# Fitting an antibody to an SRPBCC family protein

How can an antibody grip a surface where prolines and other nonpolar side chains lie among histidines and charged groups? Covering nonpolar surface releases water, but burying a polar group without a partner carries a cost. The target here is an SRPBCC family protein from an Alphaproteobacteria bacterium, and the binder is an antibody Fv.

Target sequence: MHRLLHATAGFVVAAVLSCPAQAAVNDAAANGFSVTETAHIAAGPDKVYAELIAPSHWWSAAHSYSKDAANFSLDAKAGGCWTEKLPDGGAVCHLTVTFVDPGKSLVLHGGLGPLSGLGIAGALTYELKAANGGTDITMTYNVGGYLKDGLAAFAPPVDHVLGEQLARLKARIETGSPETK

Starting design: VH: EVQLQESGPSLVKPSQTLSLTCSVTGDSDSSDLWSWIRKFPGNKLEYMGYIFDDGDTGYHPSLKSRISITRDTSKNQHYLQLSSVTTEDTATYYCANGAMRYWGEGTLVTVSA VL: DIVLTQSPATLSVTPGDSVSLSCRASQSVKNLVHWYQQKSHESPRLLIKYASESVSGIPSRFSGSGSGTDFTLSINSVETEDFGMYFCQQSHSSYLTFGGGTKLEIK

The predicted pose of the binder on its target:
């Protein structure tokens, strides 16, 4: 039986939690794909938003160029960047902020990680809604562009990474540590 | 037009690290994503993980603490390491491209005392 | 994890018969199901992607269909080279899973 139980992540439940964390590829085609991650976080939307815009607190260093999450920052205003500082004075703007509604919504544009060099762009959207004494957060990444053999095969790896990061945000807020064990 | 070939030892002792190489030949410059899959006795297939050309990886949660996928683009090779193996890791190991259209021939690895 | 249940486990047919192989998902996977053939001593071969999309180089006698949790691979007029194992695979979840397989064998 290859049944992986997401009990610890998916069953933060009962009196405060009604919606387990979920990750799914919505659609995948040659010219693009869509992935959605959802979670219920046992904290109010303002606290969730404050951590969301501080990626150094929760984004995994394993999915970074510098391998040090302390190098991440996010300037949460239209035109601002989700930046990673690199050694020797370099920097990466991973995503550009295109919309903010503090405590409610954050939209960024760009190609995450391996997608950044491929003539590919996406819209990463976070939506926060107060629910059941906490916050329901939905993250959607809609990607489009050209790749010779099509983009569809990239959807599961992208879904995996993004689902992992949303779970780390939840853990950071609920326990003080982004580690999900 | 793309060919993949797995290589490495066919017999590994329990508690050791299984190490395999996938060599890619042919006109493969358009692929940016590579996968490892294994097939257990009894025809059960398990997706193990992936690597992008920039080195970014992702792994099946049940393997996360024991698996490492790496690459050497100058040699057109990527590598699988699985540490602390047990007899339950006995399987035929395949590498494939990201769409899993092109597969290697597979290599049987037996874990036995 | 999304479990894919394939039935029957073994299907015995005579060449020329038309057959259908079933794959049932434990939850909706939309159209994100793919079918593979694996003959003895060979690697898996992709036959159908996204439930019903044809793959270049695959004979037209192979077709796929599906609804929500139920997916079907159809082989119209089975040929002797079609005998072997058939697997479905889903890509709706980031944790890709395969079905247990159906063995297609000569009657």
């Amino acid at each position: 039986m290859h049944r992986l139980l997401h009990a610890t992540a998916g069953f933060v439940v009962a009196a405060v939690l009604s919606c387990p964390a979920q990750a799914a590829v919505n659609d995948a085609a040659a010219n693009g794909f869509s992935v959605t991650e959802t979670a219920h976080i046992a904290a109010g939307p303002d606290k969730v938003y404050a951590e969301l815009i501080a990626p150094s607190h929760w984004w995994s260093a394993a999915h970074s160029y510098s391998k040090d999450a302390a190098n991440f920052s996010l300037d949460a205003k239209a035109g601002g960047c989700w930046t990673e500082k690199l050694p020797d004075g370099g920097a990466v703007c991973h995503l550009t902020v295109t919309f903010v509604d503090p405590g409610k919504s954050l939209v960024l544009h760009g190609g995450l990680g391996p997608l950044s060099g491929l003539g590919i762009a996406g819209a990463l959207t976070y939506e926060l809604k107060a629910a059941n004494g906490g916050t329901d957060i939905t993250m959607t990444y809609n990607v489009g562009g050209y790749l010779k053999d099509g983009l569809a095969a990239f959807a599961p790896p992208v879904d995996h990474v993004l689902g992992e990061q949303l779970a780390r945000l939840k853990a950071r807020i609920e326990t003080g540590s982004p580690e999900t064990k | 037009e793309v060919q993949l070939q797995e290589s490495g030892p066919s017999l590994v002792k329990p508690s050791q690290t299984l190490s395999l190489t996938c060599s890619v030949t042919g006109d493969s410059d358009s692929s940016d994503l590579w996968s490892w899959i294994r097939k257990f006795p009894g025809n059960k297939l398990e997706y193990m993980g992936y690597i992008f050309d920039d080195g970014d990886t992702g792994y099946h949660p049940s393997l996360k603490s024991r698996i490492s996928i790496t690459r050497d683009t100058s040699k057109n090779q990527h590598y699988l390491q699985l540490s602390s193996v047990t007899t339950e890791d006995t399987a035929t190991y395949y590498c494939a491209n990201g769409a899993m259209r092109y597969w290697g021939e597979g290599t049987l690895v037996t874990v036995s005392a | 994890d999304i479990v894919l249940t394939q039935s029957p486990a073994t299907l015995s047919v005579t060449p020329g018969d038309s057959v259908s192989l079933s794959c049932r998902a434990s939850q909706s996977v939309k159209n994100l199901v793919h079918w593979y053939q694996q003959k003895s001593h060979e690697s898996p071969r992709l036959l159908i992607k996204y439930a019903s999309e044809s793959v270049s180089g695959i004979p037209s006698r192979f077709s796929g269909s599906g609804s929500g949790t139920d997916f079907t691979l159809s082989i119209n007029s089975v040929e002797t080279e079609d005998f072997g194992m058939y697997f479905c695979q889903q890509s709706h979840s980031s944790y890709l899973t395969f079905g247990g397989g159906t063995k297609l064998e000569i009657k």

Every structure and binding effect described here is computed, not measured. Numbering is sequential along each chain. Binder residues are marked VH or VL, and unmarked residues belong to the target.

## Candidate 1

VL Leu32, in CDR-L1, rests against Val25. Would VL L32F make predicted binding worse or better?

Neither. The ring also reaches Asn26, Asp27 and Ala28, while VH Leu33 loses Ala153. Broader contact brings no evident gain, so the starting design stays.

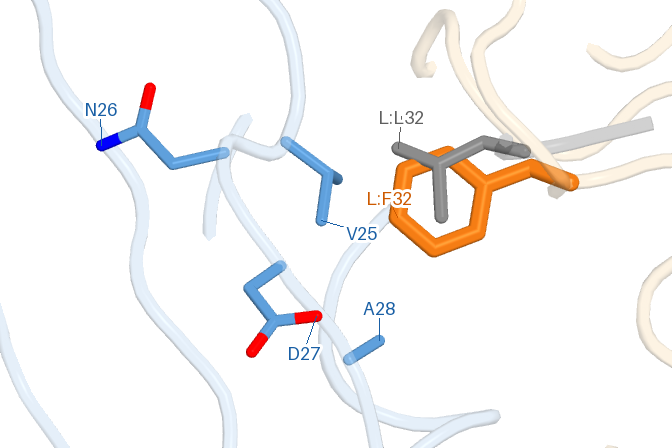
VL L32F beside Val25, Asn26, Asp27 and Ala28, with the old side chain gray, the new one orange and the target's residues blue. Only one of the repeated predictions is pictured each time, with dashes for its possible hydrogen bonds; the description keeps to bonds found in a majority of the models.

## Candidate 2

VH Leu33, in CDR-H1, lies against Ala153, Phe154 and Pro157. Is the VH L33N variant predicted to bind more strongly or more weakly than the starting design?

Far more weakly, and no reliable complex emerges. Asparagine is close to leucine in size, but its amide probably finds no partner on this nonpolar patch.

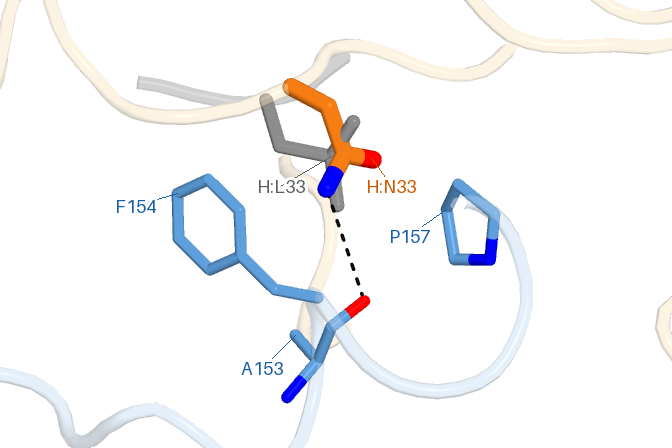
VH L33N with Ala153, Phe154 and Pro157.

## Candidate 3

VH Asp32 grazes Leu118 and Phe154, VH Trp34 and VH Asp53 make no lasting target contact, and VL His92 touches Ala24 and hydrogen-bonds to Val25. How do VH D32L, W34I and D53Y with VL H92V affect predicted affinity?

It increases, making this the best design so far. VH Leu32 nestles against Leu118, Leu147 and Phe154. VH Tyr53 covers Pro114 and Leu118 and hydrogen-bonds to the Pro114 backbone. VL Val92 keeps the backbone-to-backbone bond with Val25, while VH Ile34 stays off the target. Trading carboxylates for nonpolar surface plausibly helps, though no single replacement can take the credit.

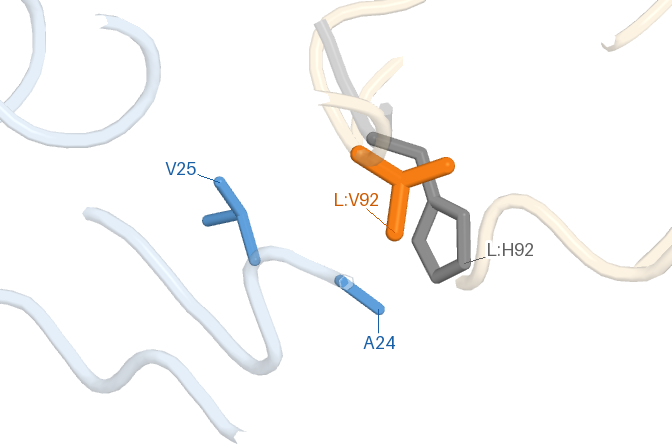
VL H92V with Ala24 and Val25.

## Candidate 4

VL Tyr50, in CDR-L2, touches Ala152. Would VL Y50L worsen or improve modelled binding?

Neither, and tyrosine is kept. Leucine meets Ala28 instead, and VH Tyr50 loses its bond to Pro157 and its contact with His160. The VL ring appears dispensable.

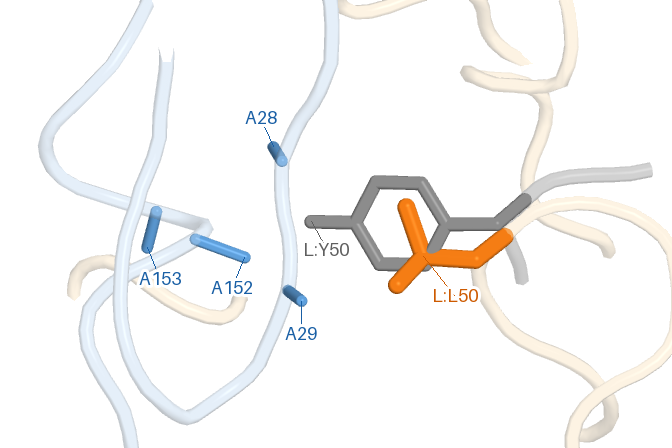
VL Y50L with Ala28, Ala29, Ala152 and Ala153.

## Candidate 5

In CDR-H2, VH Tyr50 contacts Pro157 and His160, VH Phe52 contacts Pro114, Phe154 and Pro157, and VH Tyr53 contacts Pro114 and Leu118. VL Leu32 touches Val25. Is the variant with VH Y50L, F52W and Y53W plus VL L32N a stronger or weaker predicted binder than the best design so far?

Much weaker, with no dependable placement on the target. Adjacent tryptophans may crowd the site, and leucine cannot supply the VH Tyr50 hydrogen bond, but the causes cannot be separated.

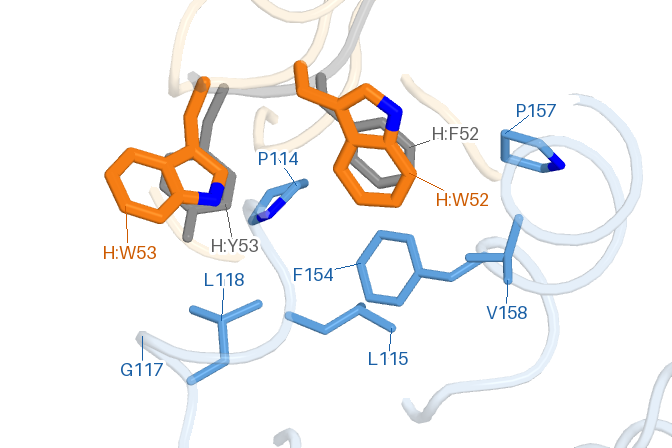
VH F52W and Y53W with target residues including Pro114, Leu118, Phe154 and Pro157.

## Candidate 6

VL Leu96, in CDR-L3, sits on Pro156. What does VL L96F do to computed affinity?

It decreases. Phenylalanine still touches Pro156, but VL Ser94 loses its packing and backbone hydrogen bond with Asp159. The larger ring may nudge the loop out of place.

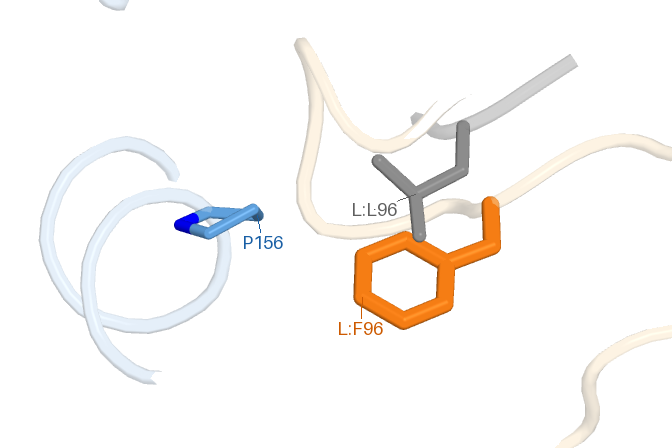
VL L96F with Pro156.

## Candidate 7

VH Tyr50 hydrogen-bonds to the Pro157 backbone and VH Asp54 touches Pro114, while VH Thr57 brushes His63 and VH Gly98 brushes Ala153. Would VH Y50D, D54M, T57G and G98D make predicted binding worse or better?

Worse. The binder shifts, and the salt bridge from VH Asp27 to Lys148 breaks. VH Met54 reaches His63, Ser64, Tyr65 and Gly113, but VH Asp50 scarcely meets Pro157, and VH Asp98 lies against Phe154. Placing charges beside nonpolar rings may outweigh the added contacts.

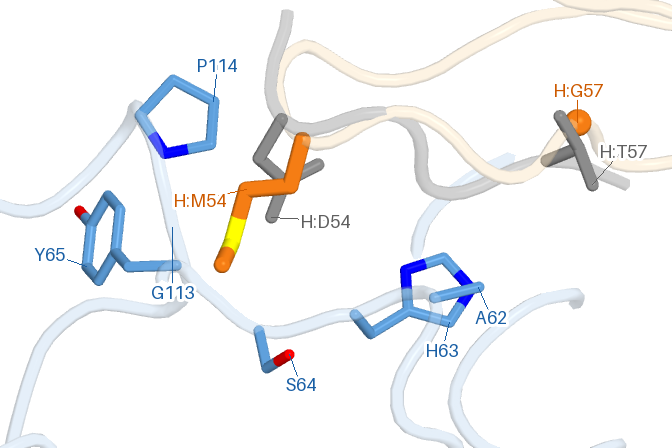
VH D54M and T57G near His63, Tyr65, Gly113 and Pro114, with the old binder laid onto the new pose.

## Candidate 8

VH Leu32 fits against Leu118, Leu147 and Phe154. Is the VH L32W variant expected to bind more strongly or more weakly?

Far more weakly. Tryptophan keeps Leu118 and Phe154 but misses Leu147, and VH Tyr53 loses Leu118. The indole is probably too bulky for this patch.

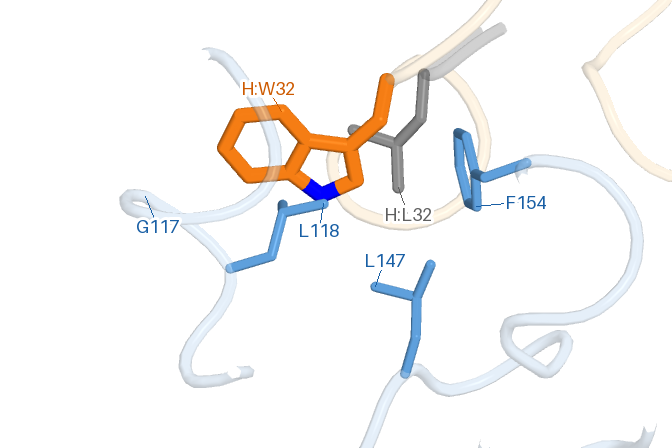
VH L32W with Gly117, Leu118, Leu147 and Phe154.

## Candidate 9

VH Asp27 pairs with Lys148 near Asp149, VH Leu32 covers Leu118, Leu147 and Phe154, VH Ala99 skims Ala153, and VL Tyr95 touches His160. How do VH D27Y, L32F and A99I with VL Y95L affect predicted affinity?

It falls sharply, and the model cannot settle on a complex. A ring at VH position 32 may again fit poorly, although the missing salt bridge or the other replacements could also be responsible.

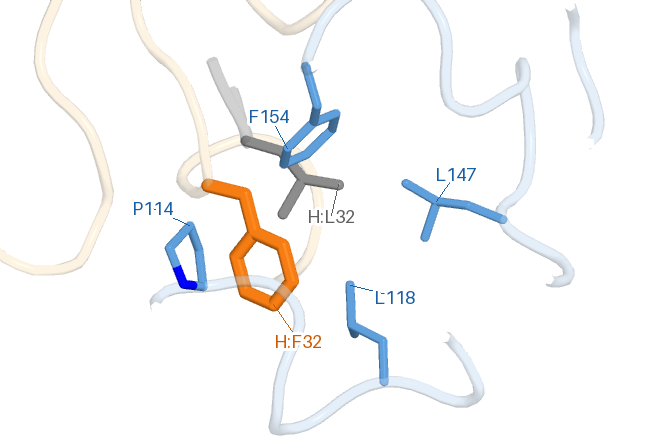
VH L32F with Pro114, Leu118, Leu147 and Phe154.

## Candidate 10

VH Thr57, in CDR-H2, makes only glancing contact with His63. Would VH T57A worsen or improve modelled binding?

It improves greatly, giving a new best design so far. Alanine also just grazes His63, so the contacts do not explain the gain. Perhaps it suits the loop's shape. Glycine here was part of a losing combination in candidate 7, so smaller need not mean better.

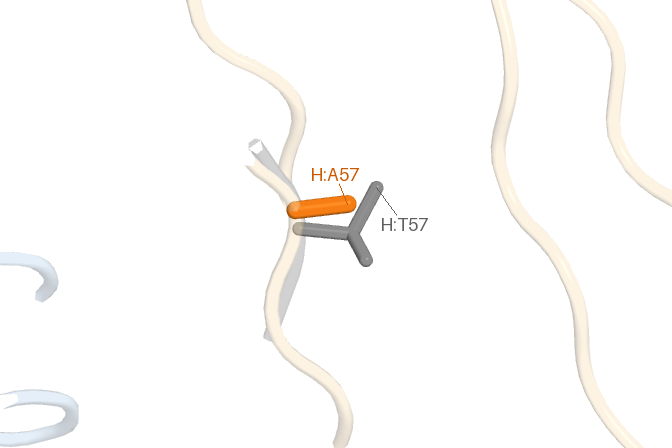
VH T57A, with no target residue close enough to be drawn.

## Candidate 11

VH Tyr53 and VH Asp54 hydrogen-bond to the Pro114 backbone and Tyr65, respectively. VH Asp56 bonds to His63, and VL Lys30 to the Val25 backbone. Is the variant with VH Y53L, D54E and D56W plus VL K30P a stronger or weaker predicted binder?

Weaker. Those hydrogen bonds vanish, as does the salt bridge from VH Lys64 to Glu164. VH Leu53 touches Pro114 and Leu115, and VH Trp56 touches His63 and Val161, but this packing apparently cannot repay the polar losses.

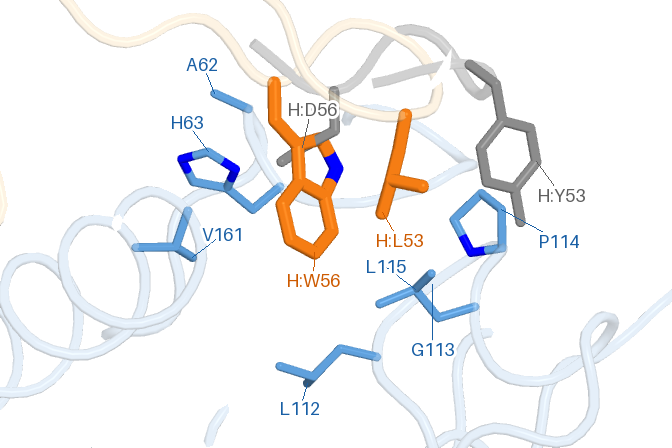
VH D56W and Y53L with target residues including His63, Pro114, Leu115 and Val161.

## Candidate 12

VH Asp56 lies against His63 and hydrogen-bonds to it. What is the effect of VH D56L on computed affinity?

It drops steeply. Leucine contacts His63 and Val161 but cannot form that bond, and the bridge from VH Lys64 to Glu164 disappears again. With this replacement tested alone, the inference is that His63 favors a polar partner.

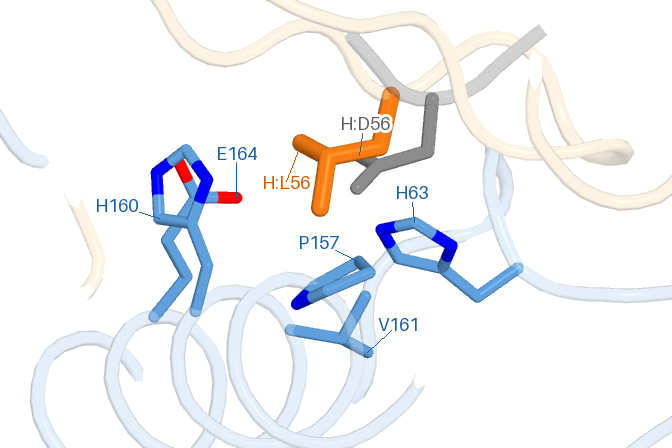
VH D56L near His63, Val161 and Glu164, with the old binder laid onto the new pose.

## Candidate 13

VH Arg101, in CDR-H3, has no persistent target contact. Would VH R101D make predicted binding worse or better?

Neither, so arginine stays. Aspartate is likewise out of contact, which probably explains why reversing the charge matters so little.

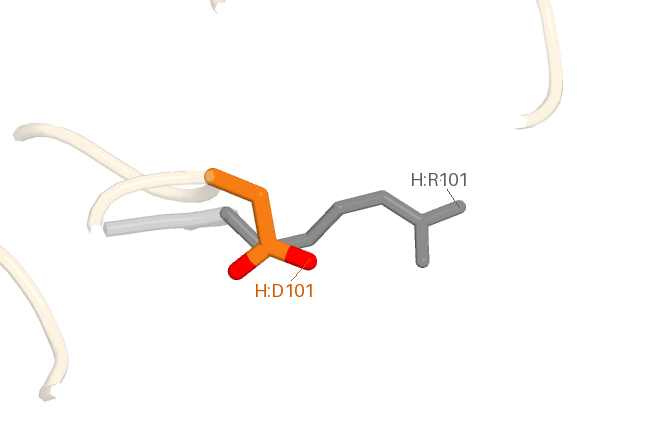
VH R101D, with no target residue near enough to be drawn.

## Candidate 14

VL Tyr95, in CDR-L3, leans on His160. Is the VL Y95P variant expected to bind more strongly or more weakly?

More strongly, and it becomes the best design so far. Proline makes no steady target contact, but neighboring VL Ser94 gains a hydrogen bond to His160 while giving up its packing with Asp159. Proline's restricted backbone may hold the loop in a favorable shape.

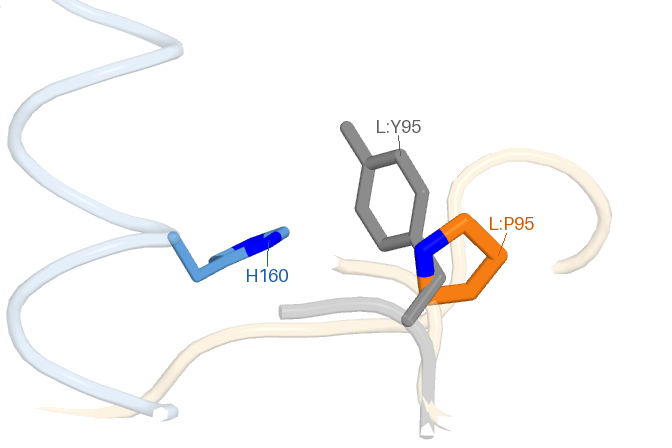
VL Y95P with His160.

## Candidate 15

VL Leu32 still rests on Val25. How does VL L32F affect predicted affinity in the current design?

There is no discernible effect, and leucine remains. The ring adds Asn26 and Asp27, but VL Lys30 loses its contact with Asn26. As in candidate 1, this position seems tolerant of extra bulk without rewarding it.

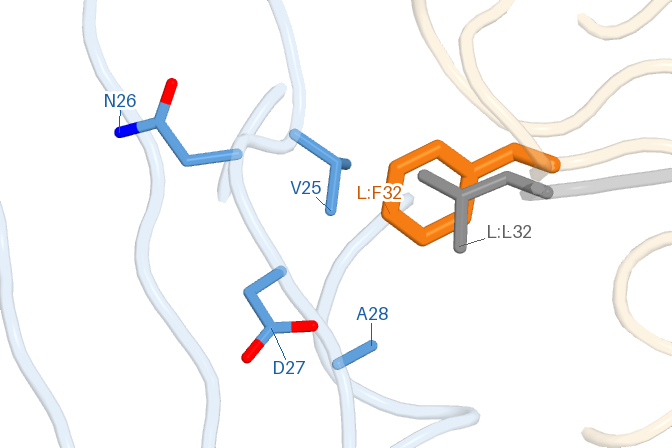
VL L32F with Val25, Asn26, Asp27 and Ala28.

## Candidate 16

VH Asp27 pairs with Lys148, VH Asp54 touches Pro114, VH Asp56 bonds to His63, and VL Val92 bonds backbone-to-backbone with Val25. Would VH D27Y, D54W and D56H with VL V92I worsen or improve modelled binding?

It worsens greatly. VH Tyr27 leaves the target, VH His56 bonds to the Ala62 backbone instead, and VL Ile92 keeps the Val25 bond. VH Trp54 covers Pro114 and Leu115, while VH Phe52 loses Pro114 and VH Tyr53 loses its hydrogen bond. Crowding and lost polar pairings may both contribute.

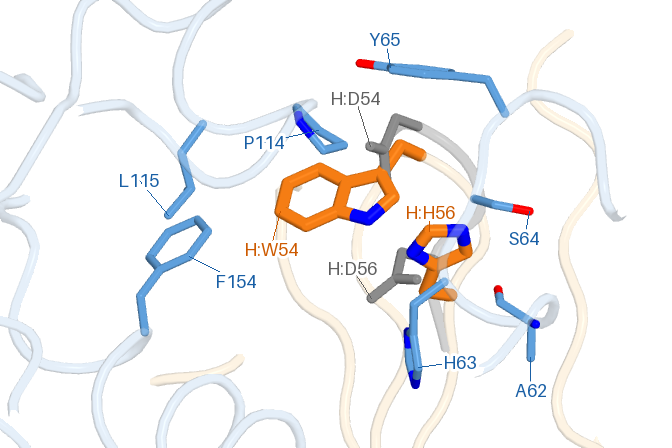
VH D56H and D54W with target residues including Ala62, His63, Pro114 and Leu115.

## What the predictions favor

Candidate 14 is the best overall, carrying VH D32L, W34I, D53Y and T57A with VL H92V and Y95P. It is predicted to bind far better than the starting design, through a confidently modelled interface.

Final design: VH: EVQLQESGPSLVKPSQTLSLTCSVTGDSDSSLLISWIRKFPGNKLEYMGYIFYDGDAGYHPSLKSRISITRDTSKNQHYLQLSSVTTEDTATYYCANGAMRYWGEGTLVTVSA VL: DIVLTQSPATLSVTPGDSVSLSCRASQSVKNLVHWYQQKSHESPRLLIKYASESVSGIPSRFSGSGSGTDFTLSINSVETEDFGMYFCQQSVSSPLTFGGGTKLEIK

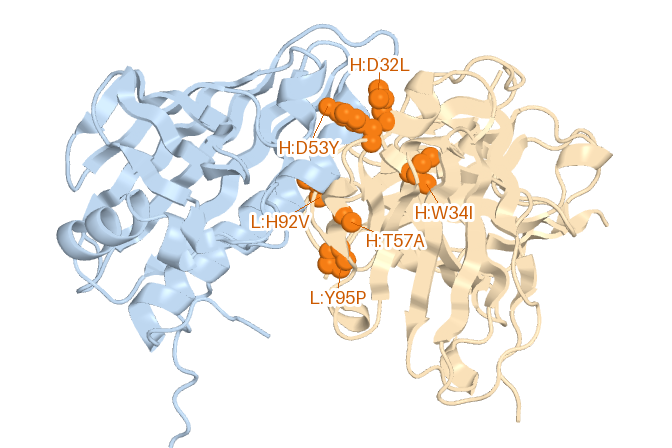
The final complex, with the target pale blue, the binder pale orange and side chains that differ from the start as orange spheres.

The predictions favor a closely fitted nonpolar core. Leucines at VH positions 32 and 33 cover Leu118, Leu147, Phe154 and Pro157, and VL Leu96 covers Pro156. VH Tyr50, Phe52 and Tyr53 lay rings against Pro114 and Pro157, with the tyrosines also bonding to the target's backbone, though these aromatics were changed only in combinations.

Around that core, VH Asp56 is the favored partner for His63, and the best design retains salt bridges to Lys148 and Glu164. Alanine at VH position 57 and proline at VL position 95 are preferred despite making little or no contact, possibly through loop shape.

The computed results argue against a polar amide at VH position 33, tryptophan at VH position 32, phenylalanine at VL position 96 and a nonpolar side chain at VH position 56. Extra contact near Val25 alone brings no predicted benefit.